Substitutions in a minibinder against a PilT domain protein

The target is a PilT protein domain protein from Burkholderiaceae, and the sequence used may represent one domain of it.

Target sequence: MMRVLLDSHVYIWRVSKDRRMPARIRKSIDEAEQVYVSTATIWELSIKAARGKLEPRAAQALDELEAQPFIVLPVQLKHAKAVRDMPDLHRDPFDRLLVAQARTESLRFLTVDSELSEYLAETTEA

The starting design is a 69-residue minibinder: PPPPPVSPERRAELKADFEREYHRRHGLGPDDPIDPIAAAVLPDEQLESAKRQGITTAEFFSVMAEIFA

In silico complex, binder last:
């Protein structure tokens, strides 16, 4: 059974019921046994909300986190240490934390960012 | 029913505790800026302690985010 970690955009699209979510990602979420959302995502979005930069529907959904069927995944020191070993793929530090968490916890990372997908495919030796 | 909102006094206490713990963990002085990325790493018990005191995960991060508003 599949265990997945949502990237921040996928989380927003899911909780705001946004049609921009690709059907393949929606299906992966619907079929997963465990769906994780990182505290890095919650933190990033909470900062945007505090600055008035998060859409009202997304901000409302964030306030209702406890009612959502997701498992909250805390960012721990081991995840931060794993970021230090990553090559310079991307400049978004939140995305780097999510990738590090997905690798460390052996979760499938659901994202639409092709650079992050390619990194995980290249470094995950079957 | 949802728990009552955290009082302004309690919100201020939570922010001060968070900033103090951040500065302690990183060997920084109280006037040094907090990096939101470095602050994303939670001590093992920090979120769970807040939850035992009736503070939801959503409330916890909402309060901490005010530091960066």
């Amino acid at each position: 059974m599949m265990r997945v970690l949502l990237d921040s955009h996928v989380y927003i699209w899911r909780v705001s019921k946004d049609r921009r979510m690709p059907a393949r990602i929606r299906k992966s979420i619907d079929e997963a046994e465990q769906v994780y959302v990182s505290t890095a995502t919650i933190w990033e979005l909470s900062i945007k909300a505090a600055r008035g930069k998060l859409e009202p529907r997304a901000a409302q959904a964030l306030d209702e986190l406890e009612a959502q069927p997701f498992i909250v995944l805390p960012v721990q020191l081991k995840h931060a240490k794993a970021v230090r070993d990553m090559p310079d793929l991307h400049r978004d530090p939140f995305d780097r934390l999510l990738v590090a968490q997905a690798r460390t916890e052996s979760l499938r990372f659901l994202t639409v960012d092709s650079e992050l997908s390619e990194y995980l495919a290249e470094t995950t030796e079957a | 029913p949802p728990p009552p909102p955290v009082s302004p006094e309690r919100r201020a206490e939570l922010k001060a505790d968070f900033e103090r713990e951040y500065h302690r963990r990183h060997g920084l002085g109280p006037d040094d800026p907090i990096d939101p990325i470095a602050a994303a790493v939670l001590p093992d018990e920090q979120l769970e302690s807040a939850k035992r005191q009736g503070i939801t995960t959503a409330e916890f991060f909402s309060v901490m985010a005010e530091i960066f508003a």

The site on the target is mostly helical. It includes hydrophobic Ile42, Trp43 and Ile47, basic Arg51, acidic Asp63 and Glu66, a loop from Pro74 to Gln76, and a nonpolar group of Ala80, Val83, Pro93 and Leu97. The binder meets it mainly through its second and third helices. All structures and binding effects described here are computed, not measured.

The first variant, His23→Tyr in the binder's first helix, ranks better than the start. Neither side chain keeps a steady hold on the target, so contacts do not explain the gain. Tyr23 is carried forward in the running best.

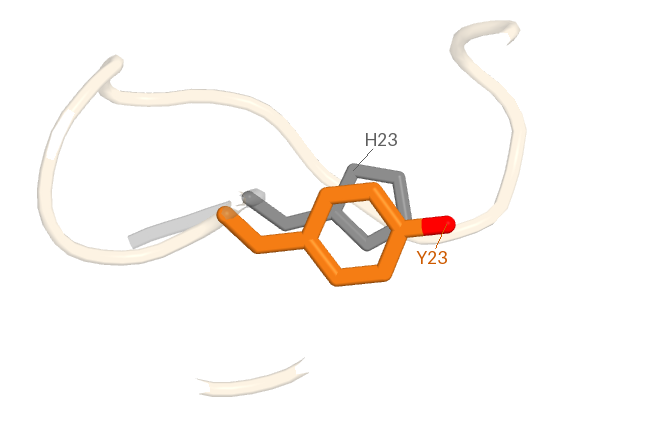
His23→Tyr, with the old side chain gray and the new one orange; target residues, blue in other close-ups, are too distant to draw. Dashes in these pictures mark polar contacts in a single prediction; only those that persist from model to model count as bonds in the text.

Combining Thr56→His, Ala65→Ile and Ala69→Gln is computed to be highly unfavorable. In the running best, loop residues Thr56 and Ala69 touch target Glu66 and Ala50 respectively, while Ala65 in the third helix lies against target Ser46 and Ile47. The variant cannot be placed reliably, and this comparison cannot separate the substitutions.

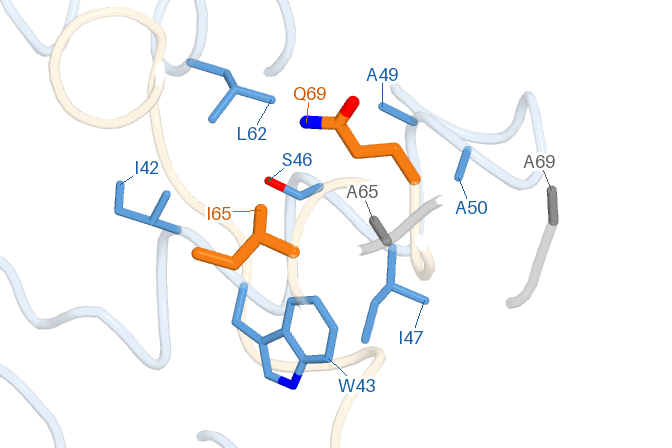
Ala65→Ile and Ala69→Gln, overlaid on the earlier pose near target Ser46, Ile47 and Ala50.

With Lys15→Ile, Pro36→Met and Ala65→Gly, the design ranks far worse. Binder Lys15 has no lasting target contact, but the backbone of Pro36 hydrogen-bonds to target Trp43. No dependable binding arrangement emerges for the variant. Glycine could cost both Ala65's packing and some helix stability, although it is not tested alone.

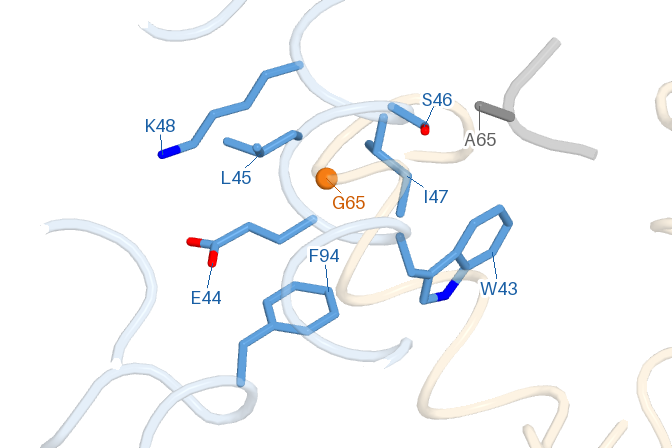
Ala65→Gly, overlaid on the earlier pose near target Trp43, Ser46 and Ile47.

Phe68→Gln is expected to give a much weaker binder. Phe68, in the third helix, rests against target Trp43 and Ile47 and has a backbone hydrogen bond to target Arg51. With glutamine the binder's placement becomes uncertain, suggesting that a polar amide cannot replace the ring on this hydrophobic surface.

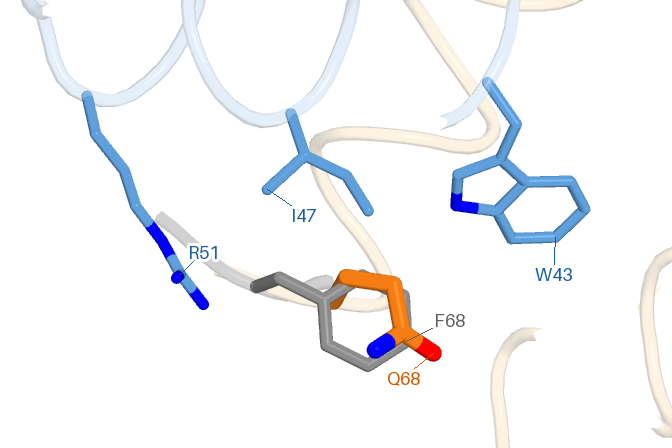
Phe68→Gln beside target Trp43, Ile47 and Arg51.

Thr56→Arg is predicted to destabilize the complex severely. Threonine lies against target Glu66, so a positive charge might seem attractive, yet no reliable complex is obtained. The long side chain may fit poorly in the loop just before the binder's third helix.

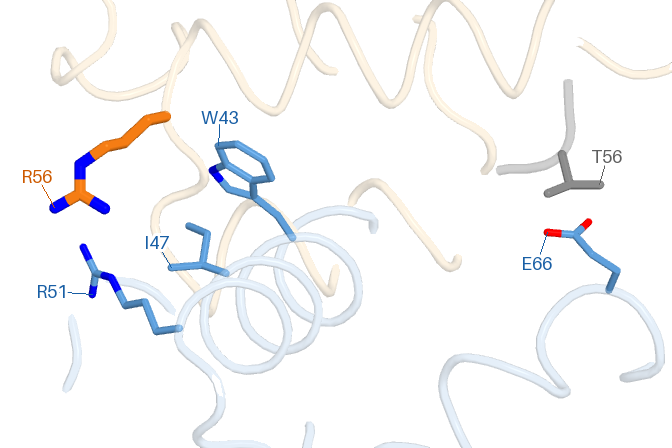
Thr56→Arg, overlaid on the earlier pose with target Trp43, Ile47, Arg51 and Glu66.

On its own, Ala65→Ile ranks far worse. Alanine's methyl group sits against target Ser46 and Ile47, whereas the variant has no trustworthy position on the target. Branched isoleucine probably needs more room than these helices leave, and could by itself account for the earlier result that included it.

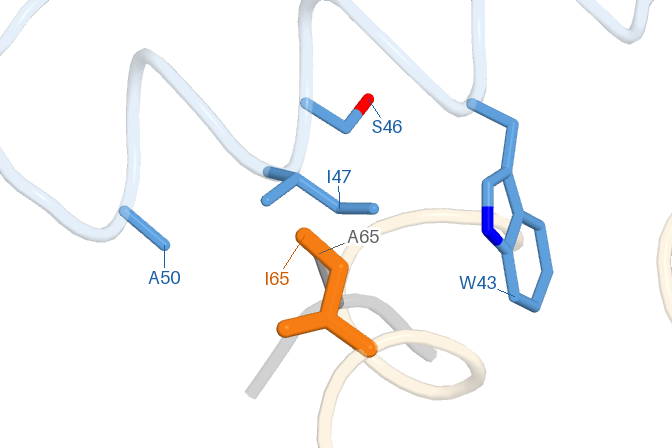
Ala65→Ile among target Trp43, Ser46, Ile47 and Ala50.

Thr57→Phe, at the start of the third helix, is computed to be strongly unfavorable. The backbone hydrogen bond to target Glu66 survives, but the side chain trades target Leu65 for Val72. Binder Leu47 gains contact with target Pro74, while binder Val41 loses target Leu77. These shifts suggest that the bulky ring alters how the binder sits.

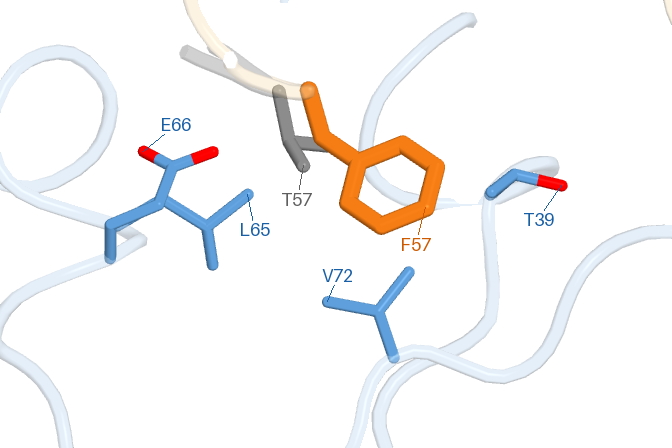
Thr57→Phe with target Thr39, Leu65, Glu66 and Val72.

A variant carrying Asp44→Ala, Leu47→Tyr and Thr57→Asp is expected to be a far weaker binder. Beforehand, second-helix Asp44 and Leu47 only graze target Gln76 and Thr39 respectively; afterward, the interface cannot be assigned with confidence. Aspartate near the target's nonpolar Leu65 and acidic Glu66 is a plausible culprit, but its effect is not isolated.

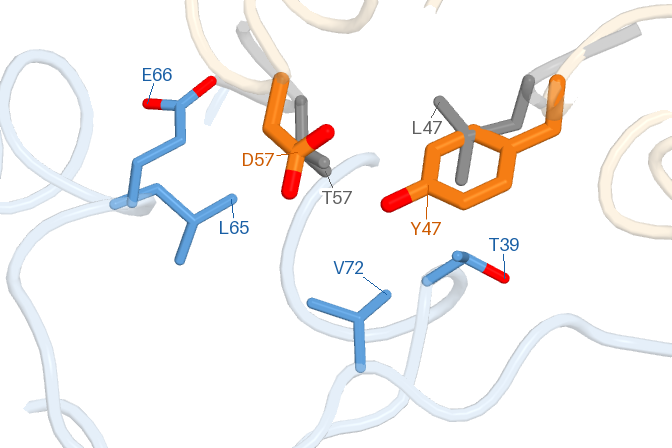
Thr57→Asp and Leu47→Tyr with target Thr39, Leu65, Glu66 and Val72.

Together, Asp44→Thr, Thr56→Ser and Ser62→Ala rank about level with the running best. Thr44 hydrogen-bonds to target Thr39 and touches target Pro74, while Ser56 keeps little of threonine's contact with target Glu66. Binder position 62 still only brushes target Ser46. Gains and losses may cancel, and none of these substitutions is kept.

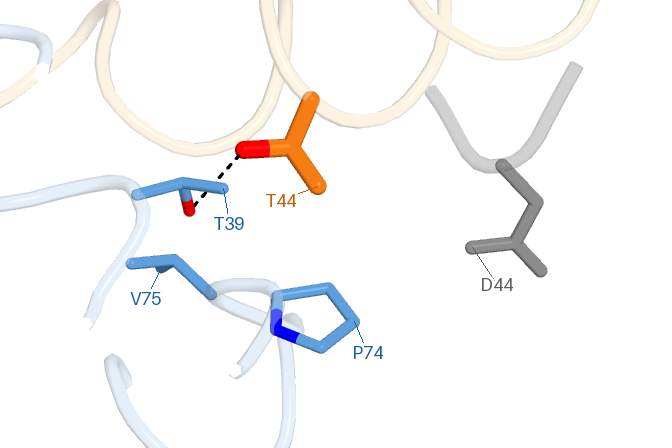
Asp44→Thr near target Thr39, Pro74 and Val75, with the old binder overlaid on the new pose.

Pro43→Leu, in the binder's second helix, is predicted to stabilize the complex. Proline has no steady partner, whereas leucine lies against target Trp43. Binder Ala40 now reaches target Val75 and binder Asp44 hydrogen-bonds to target Thr39, though some contacts disappear, including binder Pro36's backbone bond to target Trp43. Leucine probably helps by covering the indole ring, and removing proline may also regularize the helix. Leu43 joins Tyr23 in the running best.

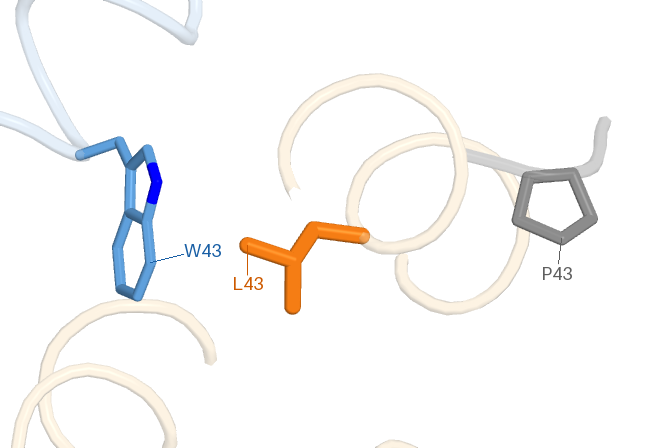
Pro43→Leu beside target Trp43, with the old binder overlaid on the new pose.

The combination of Asp44→Ala, Gln53→Glu and Ile67→Arg ranks better. Ala44 gives up hydrogen bonds to target Thr39 and the Val75 backbone but stays against target Pro74 and Val75. Binder positions 53 and 67 have no steady target contact before or after. Target Trp43 gains binder Ala39 and Ala40 as neighbors and loses binder Met64, while binder Thr57 reaches target Ile42. Removing a charge from the interface may help, but no single substitution can be credited. All three are carried forward.

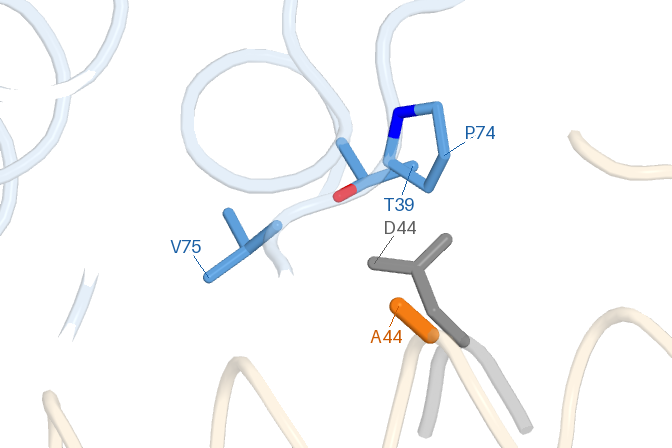
Asp44→Ala beside target Thr39, Pro74 and Val75.

Ser62→Lys is computed to be roughly neutral and is not kept. Where this third-helix serine skims target Ser46, lysine forms a salt bridge with target Asp63. Such pairs often add little when water competes for both charges.

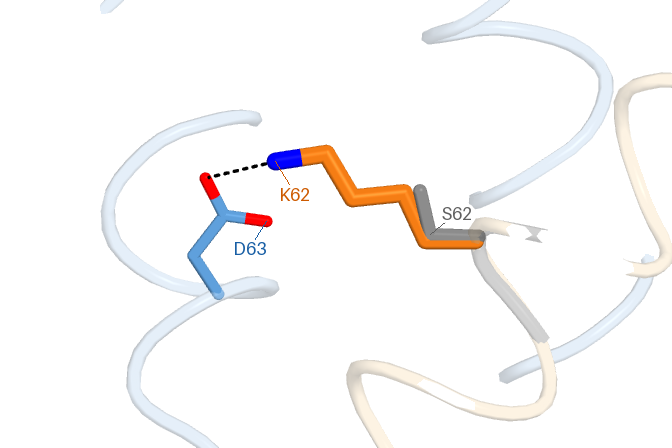
Ser62→Lys beside target Asp63.

Ile37→Val, Phe68→Tyr and Ala69→Leu are together computed to be unfavorable. The shorter Val37 retains target Ala80, Val83 and Leu97 but loses Pro93. Tyr68 preserves phenylalanine's contacts, and Leu69 touches target Arg51 as well as Ala50. Poorer filling of the nonpolar patch could explain the result, though the other substitutions may contribute.

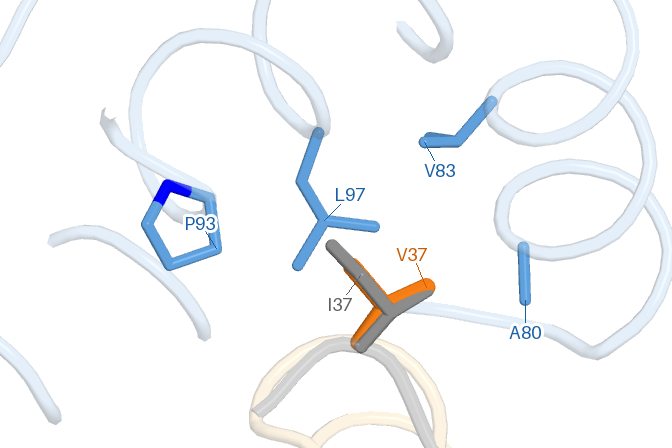
Ile37→Val among target Ala80, Val83, Pro93 and Leu97.

Ala69→Trp, at the binder's C-terminus, ranks worse. Its contact moves from target Ala50 to Arg51, and neighboring binder Phe68 loses both its packing against target Ile47 and its backbone bond to Arg51. The large ring seems to dislodge a useful neighbor.

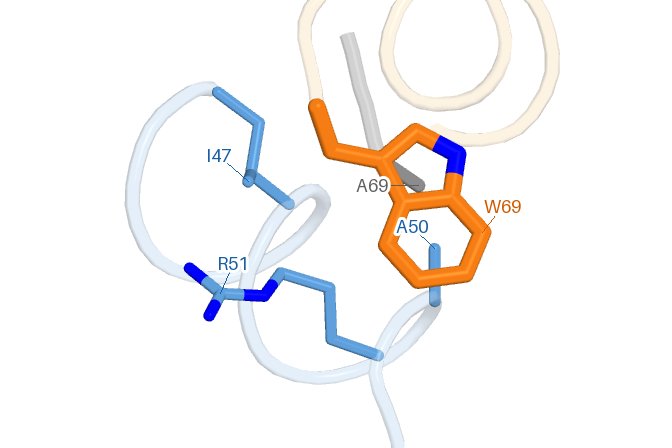
Ala69→Trp with target Ile47, Ala50 and Arg51.

The Leu43→Phe variant is expected to be a much weaker binder. Both side chains touch target Trp43, but binder Thr57 now loses target Ile42. A rigid ring may fit less well than leucine, although the contacts hardly explain so large a drop.

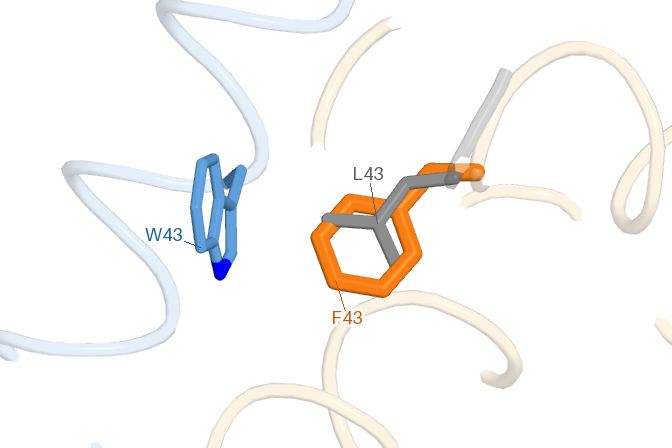
Leu43→Phe beside target Trp43.

Thr56→Asn leaves the ranking essentially unchanged and is not adopted. Like threonine, asparagine rests against target Glu66, consistent with this loop position accepting compact polar residues.

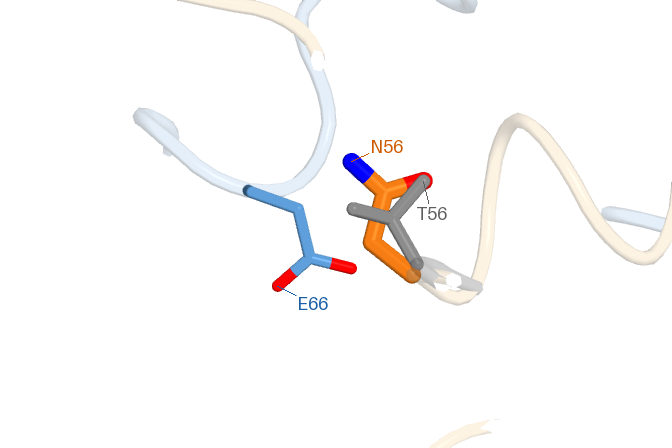
Thr56→Asn beside target Glu66.

Leu43→Gly is predicted to destabilize the complex greatly. The position loses its contact with target Trp43, and a new contact between binder Ala58 and target Leu62 apparently cannot compensate. Simply lacking proline therefore seems insufficient: leucine's side chain probably matters, and glycine may also loosen the helix.

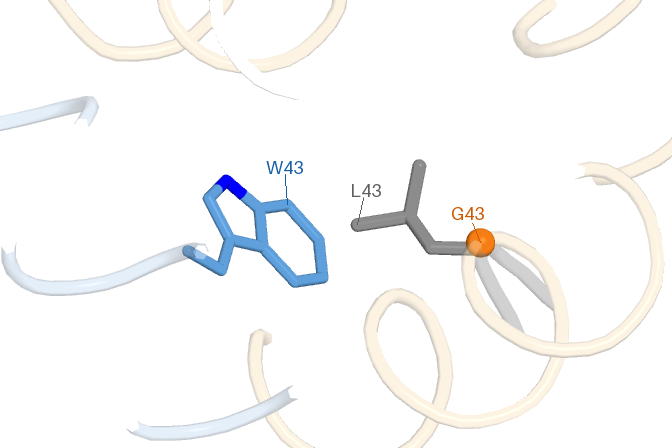
Leu43→Gly beside target Trp43.

With Pro36→Leu, the design ranks about the same. Proline touches target Pro93, and leucine extends to target Trp43 and Phe94 too. The extra contact brings no clear predicted benefit, so Pro36 stays.

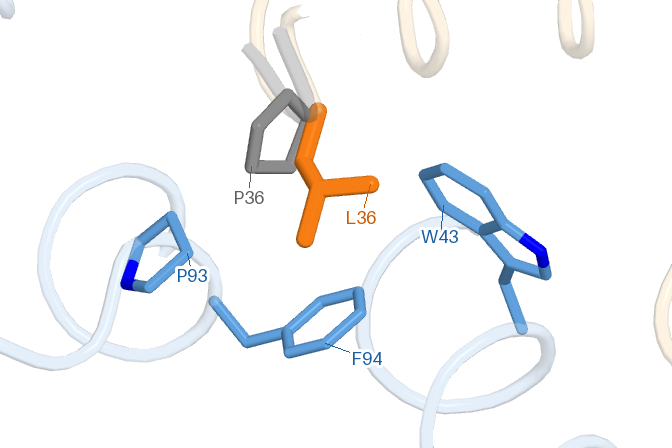
Pro36→Leu with target Trp43, Pro93 and Phe94.

Ala44→Ser is computed to make little difference. Serine stays against target Pro74 and Val75 and adds hydrogen bonds to target Thr39 and the Val75 backbone. These may only repay the cost of stripping water from the hydroxyl. Ala44 is retained.

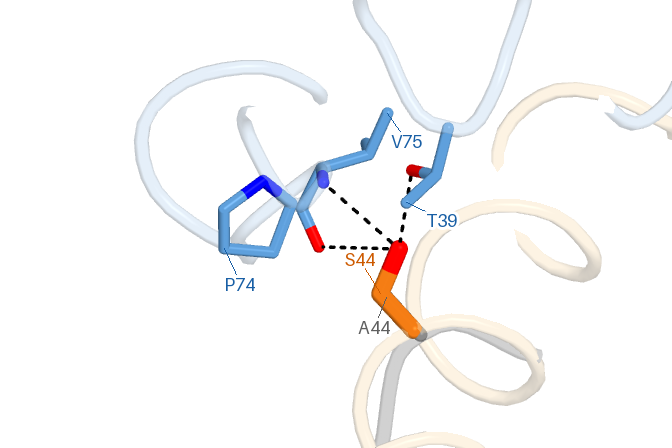
Ala44→Ser with target Thr39, Pro74 and Val75.

The overall best design carries His23→Tyr, Pro43→Leu, Asp44→Ala, Gln53→Glu and Ile67→Arg. It ranks far better than the start, and its interface is predicted with confidence.

Final sequence: PPPPPVSPERRAELKADFEREYYRRHGLGPDDPIDPIAAAVLLAEQLESAKREGITTAEFFSVMAERFA

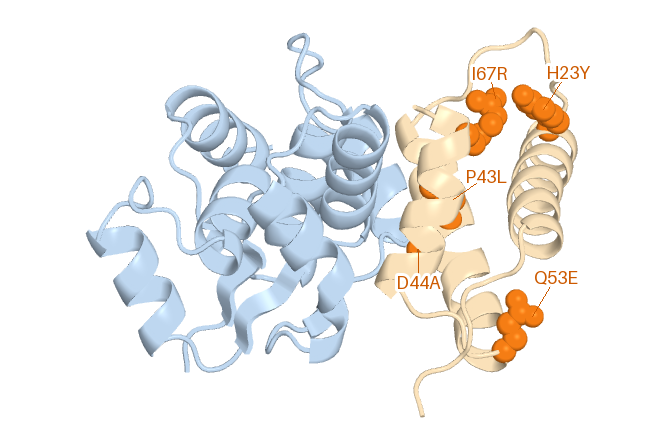
The whole final complex, with the target pale blue, the binder pale orange and side chains that differ from the start as orange spheres.

Against this target, the predictions favor closely fitted hydrophobic cover for target Trp43, supplied by binder Ala39, Ala40, Leu43, Phe61 and Phe68. The evidence is clearest for leucine at binder position 43, preferred over proline, glycine and phenylalanine, and for phenylalanine over glutamine at 68. Binder Ile37 fills the nonpolar patch around target Val83 and Pro93, although it is never varied alone, and the case for binder Phe61 rests on contacts only.

Elsewhere on the binder, the predictions favor compact side chains: threonine or asparagine at 56, threonine at 57, alanine or serine at 44, and alanine at 65 and 69. They also support keeping Tyr23, for reasons the contacts leave open. They disfavor arginine at 56 and bulky replacements at 57, 65 and 69, and show little reward for an added salt bridge at 62 or extra hydrogen bonds at 44.